# Tuning a minibinder against a HigB family toxin

The target was a type II toxin-antitoxin system HigB family toxin from Gammaproteobacteria: MHVIAYPKLRKFSEKYPETKNALDRWFKTLSKNNYDNFYDLRRTFSNSVDQVGECVVFNIGGNKVRLIAKILYSIKTVYVKYVLTHVEYDLGKWKTECNK

The starting design was a 92-residue minibinder: SLLAEAKGYQKQLEAMAKEIMKDLNGKQRAKMDKYMDGVRNFDDEKGEKLLDVIVDLLAHAKNQDQVRKWMAFADKLVEFAGVAKDYLKQLQ

Predicted structure:
Amino acid sequence: MHVIAYPKLRKFSEKYPETKNALDRWFKTLSKNNYDNFYDLRRTFSNSVDQVGECVVFNIGGNKVRLIAKILYSIKTVYVKYVLTHVEYDLGKWKTECNK
Amino acid sequence: SLLAEAKGYQKQLEAMAKEIMKDLNGKQRAKMDKYMDGVRNFDDEKGEKLLDVIVDLLAHAKNQDQVRKWMAFADKLVEFAGVAKDYLKQLQ
């Protein structure tokens, strides 16, 4: 799938270098594969991916990163909205985007 | 220079936006033109909203020509945002 806003991942991994390998693996997985729907996505990511309203939430690197995305399955596109620490995720400011 | 590179992206994005707006309704055109201030004035918040507008258009694309054109704008906008951020950081 085409991942929009790889620079958000790079920015986060520069600030949190311990997350770089996990974010790189996530990016390669999404870039090299196509998914038709959320259930197809869940076959790859299992319990590390959830649907929350209009958003898909990825748990990356054993809770080190929460990645909030909107996925356009029909055009094979993943739009990365936020890349968050678990503290930033728990604040819940990202949820407003997901209720649109 | 980073400024010269950013200005190059601004010119490209303005031309692309003009072509995209020809196919939009008045409401969509007004919203896109408003958030083009993110490109014109290095406004990061408006730039993110502009990207949201383009992704919403992509969600409702009717043909592959629209997908290609709108995706090209989205990708260029992301490239511009990176250069603009580096330029603004250099000024600090």
């Amino acid at each position: 799938m085409h991942v929009i806003a790889y620079p958000k991942l790079r920015k986060f991994s520069e600030k949190y270098p311990e997350t770089k390998n996990a974010l790189d693996r996530w990016f390669k997985t999404l870039s090299k594969n196509n998914y038709d729907n959320f259930y197809d996505l869940r076959r790859t990511f299992s319990n590390s991916v959830d649907q929350v309203g209009e958003c898909v939430v990825f748990n990356i690197g054993g809770n080190k990163v929460r990645l909030i995305a909107k996925i356009l399955y029909s055009i094979k596109t993943v739009y990365v909205k936020y890349v968050l620490t678990h503290v930033e995720y728990d604040l819940g400011k990202w949820k407003t985007e997901c209720n649109k | 220079s980073l400024l010269a590179e950013a200005k190059g992206y601004q010119k490209q994005l303005e031309a692309m936006a003009k072509e995209i707006m020809k196919d939009l309704n008045g409401k969509q055109r007004a919203k896109m033109d408003k958030y083009m201030d993110g490109v014109r004035n290095f406004d990061d918040e408006k730039g993110e909203k502009l990207l949201d507008v383009i992704v919403d258009l992509l969600a409702h694309a009717k043909n592959q020509d629209q997908v290609r054109k709108w995706m090209a704008f989205a990708d260029k906008l992301v490239e511009f945002a990176g250069v603009a951020k580096d330029y603004l950081k250099q000024l600090q």

Binder helices 3 and 4 covered a largely hydrophobic site formed by target Ile4, Pro7, Leu72, Ile75, Thr77 and Tyr79. Binder Glu48 and Asp52 formed salt bridges with target Lys8 and Lys81, respectively, and binder Asp75 hydrogen-bonded to target His2.

All structures and outcomes here were computed, with no measurements behind them. Each round mutated the working design, the best so far, and was judged against it. Residues belong to the binder unless marked as the target's.

## Valine 55 to glutamate, leucine 58 to isoleucine

Introduced into the starting design, these mutations produced a large loss in predicted binding. Val55 had rested on target Tyr79 and Leu58 on target Ile75, but the variant could not be placed reliably. Burying a charge against an aromatic ring may have been costly, though neither mutation was tested alone.

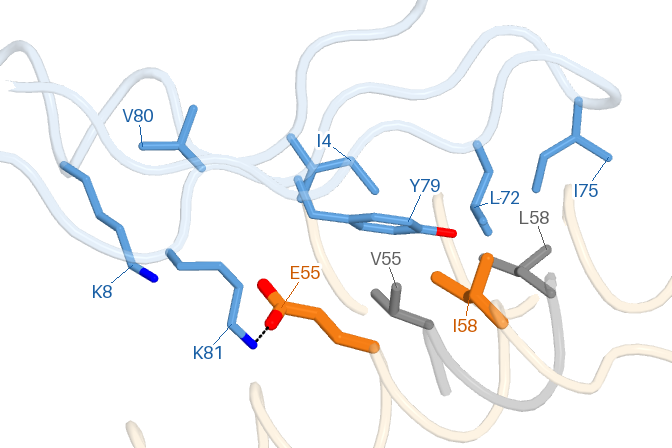
Valine 55 to glutamate and leucine 58 to isoleucine, old side chains gray and new orange, with target Ile75 and Tyr79 in blue. In every panel, a dashed line is a polar contact in that particular model; the text goes by what most predictions agree on, which may be fewer bonds.

## Aspartate 52 to tyrosine, alanine 59 to glycine

With these mutations, modelled binding appeared greatly diminished. Asp52 had engaged target Tyr79 and Lys81, while Ala59 lay against target Leu72. No dependable pose emerged. Tyrosine removed a charge and glycine tends to loosen helices, so either could have contributed.

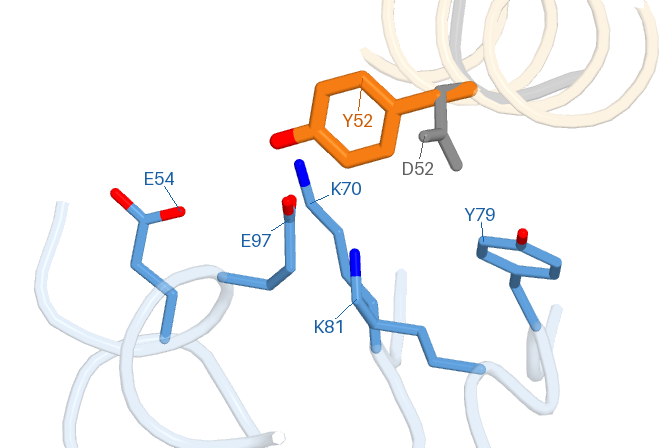
Aspartate 52 to tyrosine, near target Tyr79 and Lys81.

## Alanine 59 to methionine

The predicted interaction suffered with this mutation. Methionine kept alanine's contact with target Leu72, but Glu48 lost its salt bridge to target Lys8, Val78 left target Pro7, and Asp56 approached the like-charged target Glu97. The longer side chain may have nudged the helices out of position.

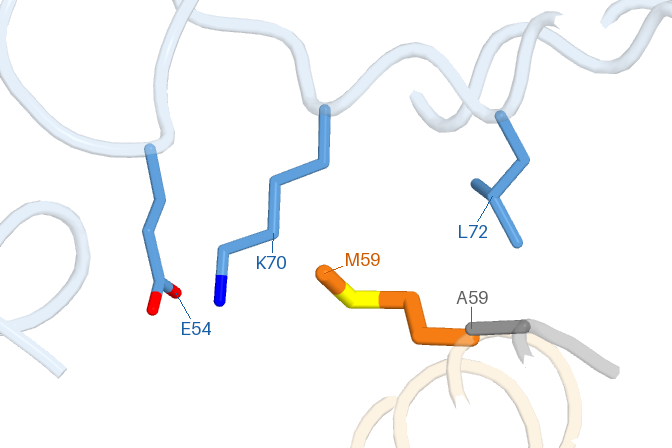
Alanine 59 to methionine, near target Lys70 and Leu72.

## Valine 78 to alanine

Modelled with the target, this variant was seemingly no different as a binder, and it was not kept. Valine had packed against target Pro7, whereas alanine only grazed target Ala5 and Pro7, suggesting that this packing contributed little.

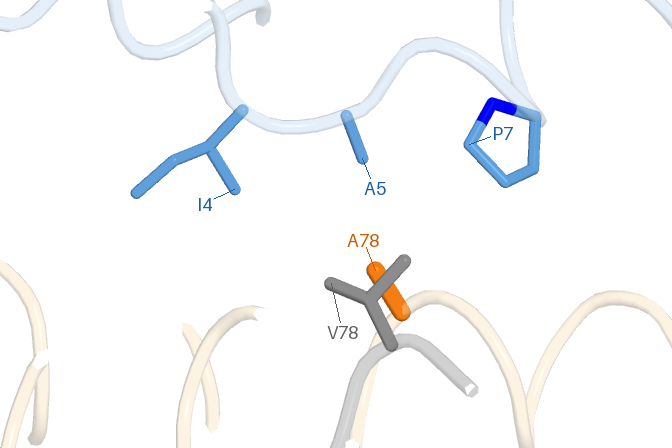
Valine 78 to alanine, beside target Ile4, Ala5 and Pro7.

## Aspartate 52 to histidine, leucine 58 to lysine

The outcome was a large loss of predicted binding. Histidine removed the charge that had paired with target Lys81, and lysine put a charge where leucine had met target Ile75. Both were plausible liabilities, but the complex was too uncertain to interpret.

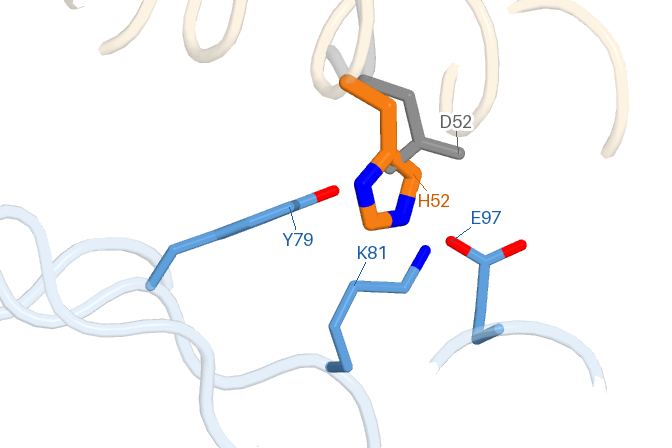
Aspartate 52 to histidine, overlaid on the earlier pose near target Tyr79 and Lys81.

## Valine 55 to threonine, leucine 58 to tryptophan

Introduced into the working design, this pair produced a steep drop in computed binding. No trustworthy arrangement was found. Threonine's hydroxyl may have suited target Tyr79 less than valine's methyl had, or tryptophan may have crowded target Ile75.

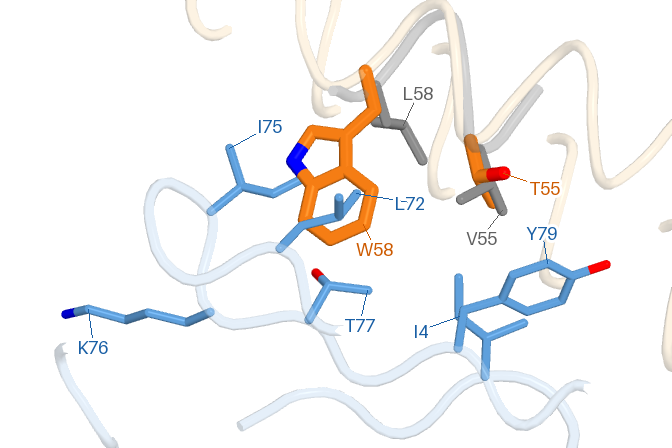
Valine 55 to threonine and leucine 58 to tryptophan, overlaid on the earlier pose near target Ile75 and Tyr79.

## Alanine 74 to glutamate

In the presence of this mutation, predicted binding appeared sharply diminished. Ala74 had lightly touched target Ile4, and the variant had no well-defined placement. A larger, charged side chain probably fitted poorly so close to that hydrophobic residue.

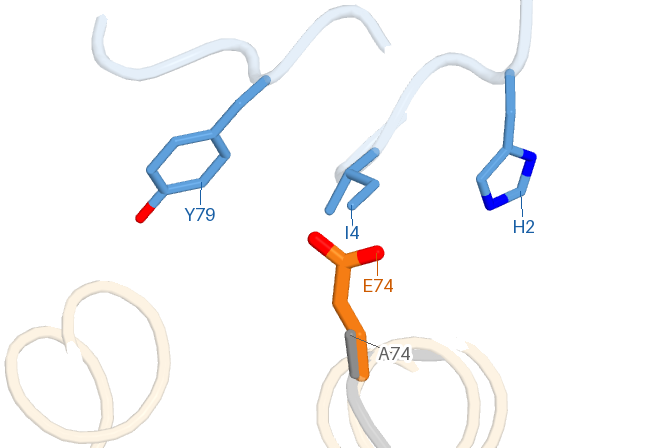
Alanine 74 to glutamate, overlaid on the earlier pose near target His2 and Ile4.

## Aspartate 52 to tryptophan, valine 78 to tyrosine

The modelled interaction suffered badly. Trp52 lay against target Lys70, Tyr79 and Lys81 without aspartate's hydrogen bond or salt bridge, and Tyr78 met target Ile4 and Tyr6 instead of Pro7. The binder shifted, gaining some contacts but pulling Leu51, Ala59 and Met71 off target Ile4, Leu72 and His2, respectively. The added bulk apparently disrupted the original fit.

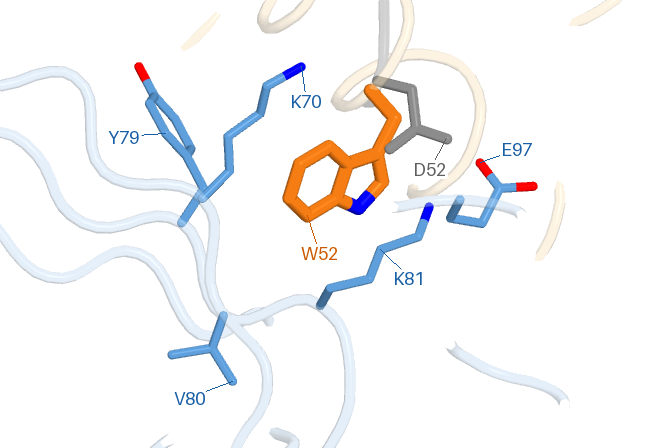
Aspartate 52 to tryptophan, near target Lys70, Tyr79 and Lys81.

## Aspartate 52 to serine, leucine 58 to tyrosine

Modelled in complex, this variant was seemingly a much weaker binder. Its position on the target was unresolved. Serine could not replace the salt bridge to target Lys81, though tyrosine's bulk near target Ile75 may also have mattered.

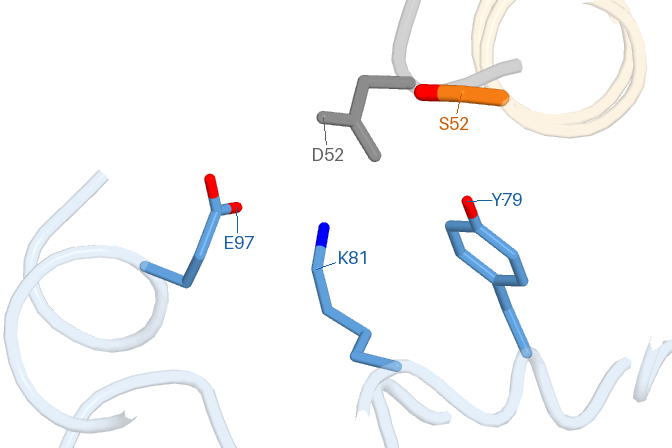
Aspartate 52 to serine, beside target Tyr79 and Lys81.

## Aspartate 75 to histidine

The outcome of this mutation was a large loss of computed binding. Asp75 had hydrogen-bonded to target His2, whereas histidine found no lasting partner, and Met71 also slipped off that target residue. The carboxylate seemed to secure this edge of the interface.

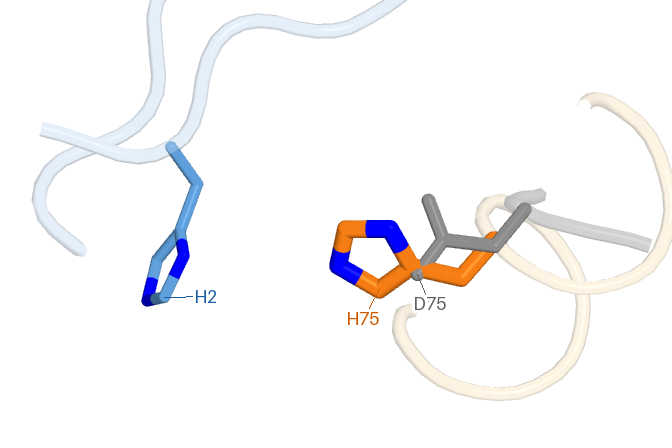
Aspartate 75 to histidine, with target His2.

## Leucine 58 to serine, glycine 82 to asparagine

Together these mutations produced a gain in predicted binding, and the variant became the working design. Ser58 kept little of leucine's contact with target Ile75. Where glycine had made no stable contact, Asn82 packed against target Pro7 and hydrogen-bonded to target Arg10. Asp44, Glu48 and Leu51 also engaged target Tyr6, although Met71 left target Thr77 and Val78 left target Pro7. The new contacts may have outweighed those lost, but the gain could not be assigned to either mutation.

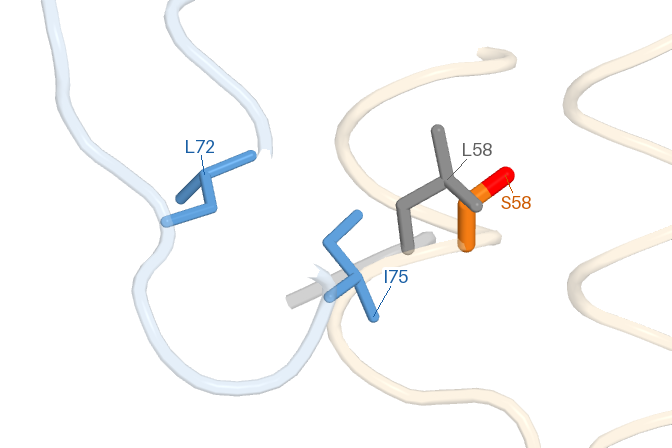
Leucine 58 to serine, near target Leu72 and Ile75.

## Glutamate 48 to valine

With this mutation in the new working design, modelled binding appeared greatly diminished. Glu48 had lain against target Tyr6 and paired with target Lys8, while valine merely brushed target Lys8 and Tyr79. The position probably needed glutamate's reach and charge.

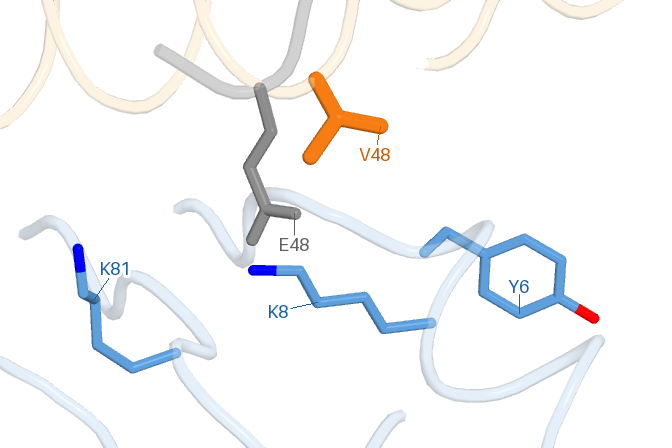
Glutamate 48 to valine, near target Tyr6 and Lys8.

## Glutamate 48 to leucine, valine 78 to leucine

The predicted interaction suffered severely. No reliable complex emerged to show new contacts. Leu48, like valine before it, could not form the salt bridge to target Lys8, although enlarging Val78, which now rested on target Ala5, may have added to the cost.

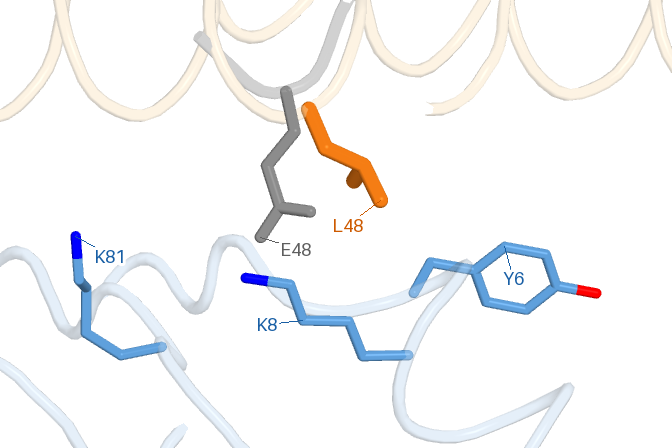
Glutamate 48 to leucine, beside target Tyr6 and Lys8.

## Aspartate 52 to glutamine, leucine 77 to glutamine

As modelled, this variant was seemingly a far weaker binder. Gln52 still packed against target Tyr79 but no longer hydrogen-bonded to it, and the salt bridge to target Lys81 became a hydrogen bond. Gln77 lost leucine's faint contact with target Tyr6. An amide seemed a poor substitute for aspartate, though the second mutation clouded that inference.

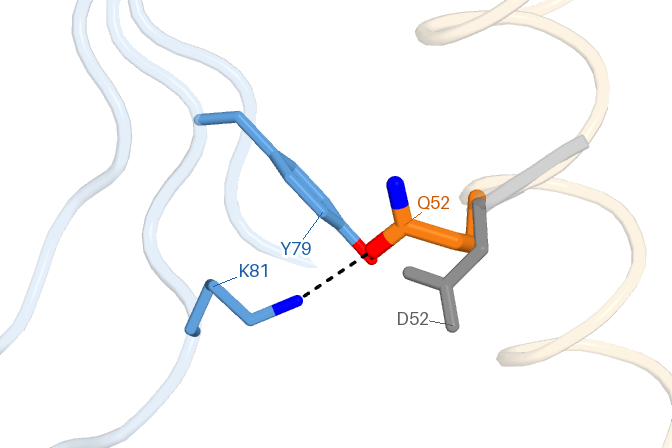
Aspartate 52 to glutamine, with target Tyr79 and Lys81.

## Leucine 77 to methionine, alanine 81 to arginine

The outcome was a loss of predicted binding. Ala81 had nestled against target Tyr6 and Pro7, with Leu77 skimming that tyrosine, but neither replacement held a contact. Glu48 gained a salt bridge to target Lys81, yet Asp44, Glu48 and Leu51 all lost contacts with target Tyr6. Arginine may have been too large for alanine's place.

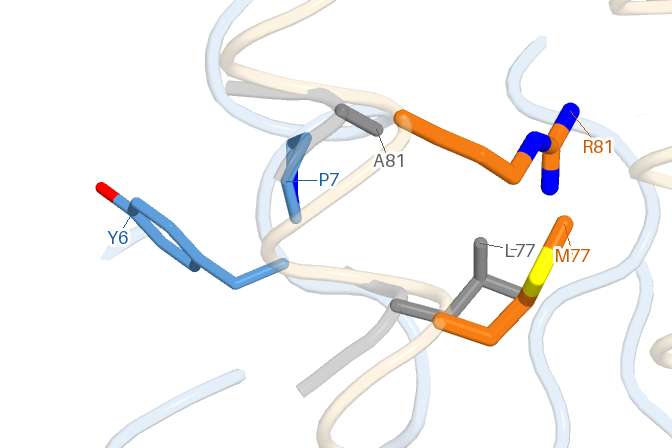
Leucine 77 to methionine and alanine 81 to arginine, near target Tyr6 and Pro7.

## Lysine 85 to leucine

Introduced into the working design, this mutation produced a gain in computed binding and was carried forward. Lys85 had only grazed target Arg10, Lys11 and Glu14. Leucine packed against target Arg10 and Lys11, probably relieving charge repulsion while using the nonpolar stretches of their side chains. Asp44 gained a salt bridge to target Lys11, Ala74 settled onto target Ile4, and Asn82 added a backbone hydrogen bond with target Arg10.

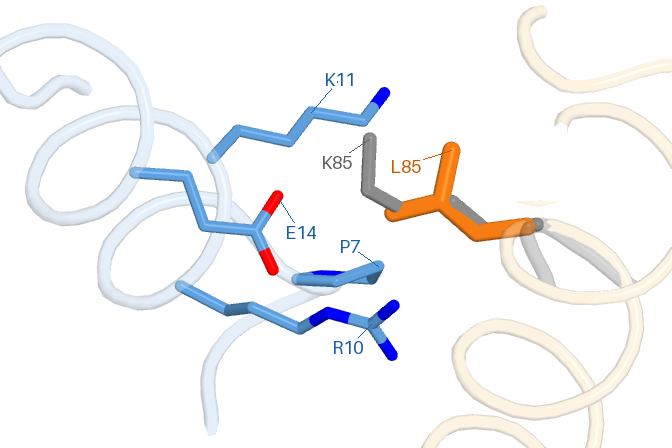
Lysine 85 to leucine, near target Arg10, Lys11 and Glu14.

## Alanine 74 to tyrosine

In the presence of this mutation, predicted binding appeared greatly diminished. Tyrosine kept alanine's contact with target Ile4, reached target His2 and hydrogen-bonded to the backbone of target Ala5 and Tyr6. However, Asp44, Glu48 and Leu51 lost contacts with target Tyr6. As with glutamate here, the side chain was probably too large for the surrounding fit.

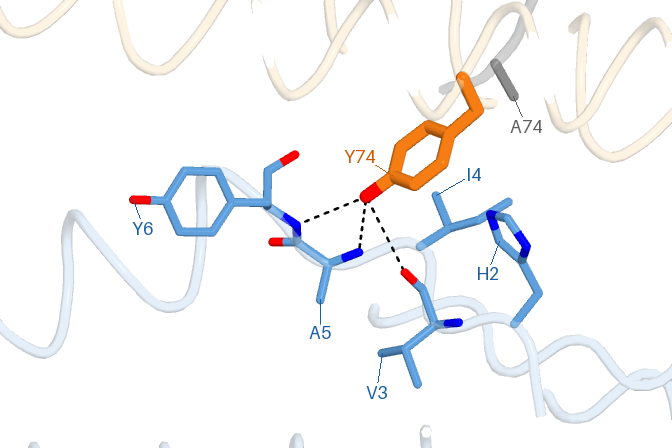
Alanine 74 to tyrosine, near target His2, Ile4, Ala5 and Tyr6.

## The resulting design

The best design combined leucine 58 to serine, glycine 82 to asparagine and lysine 85 to leucine. It was predicted to bind far better than the start, with a confidently modelled interface.

Its sequence was: SLLAEAKGYQKQLEAMAKEIMKDLNGKQRAKMDKYMDGVRNFDDEKGEKLLDVIVDLSAHAKNQDQVRKWMAFADKLVEFANVALDYLKQLQ

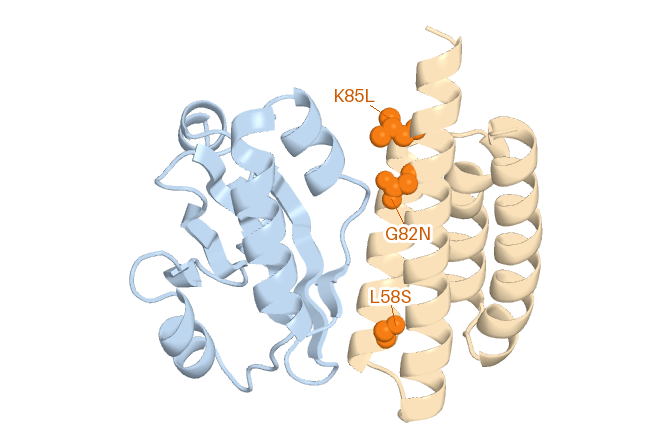
The whole final complex, target pale blue and binder pale orange, with the mutated side chains as orange spheres.

## What this target wants from a binder

The predictions favored a hydrophobic center, with Leu51 and Val55 on target Tyr79, Met71 on target Ile4, and Val67 on target Ile75. Around it they favored acidic side chains: Glu48 for target Lys8, Asp75 for target His2, and Asp52 for target Tyr79 and Lys81. Single mutations supported the first two, while every replacement of Asp52 fared badly but came with a second mutation.

Near target Arg10 and Lys11, the predictions preferred leucine to lysine at position 85. They also favored hydrogen-bonding Asn82 together with small Ser58. Position 78 tolerated trimming to alanine.

The changes to avoid were removing those acids and enlarging Ala59, Ala74 or, less certainly, Ala81. Larger side chains sometimes made new contacts, but predicted binding fell when they displaced existing ones, notably those around target Tyr6.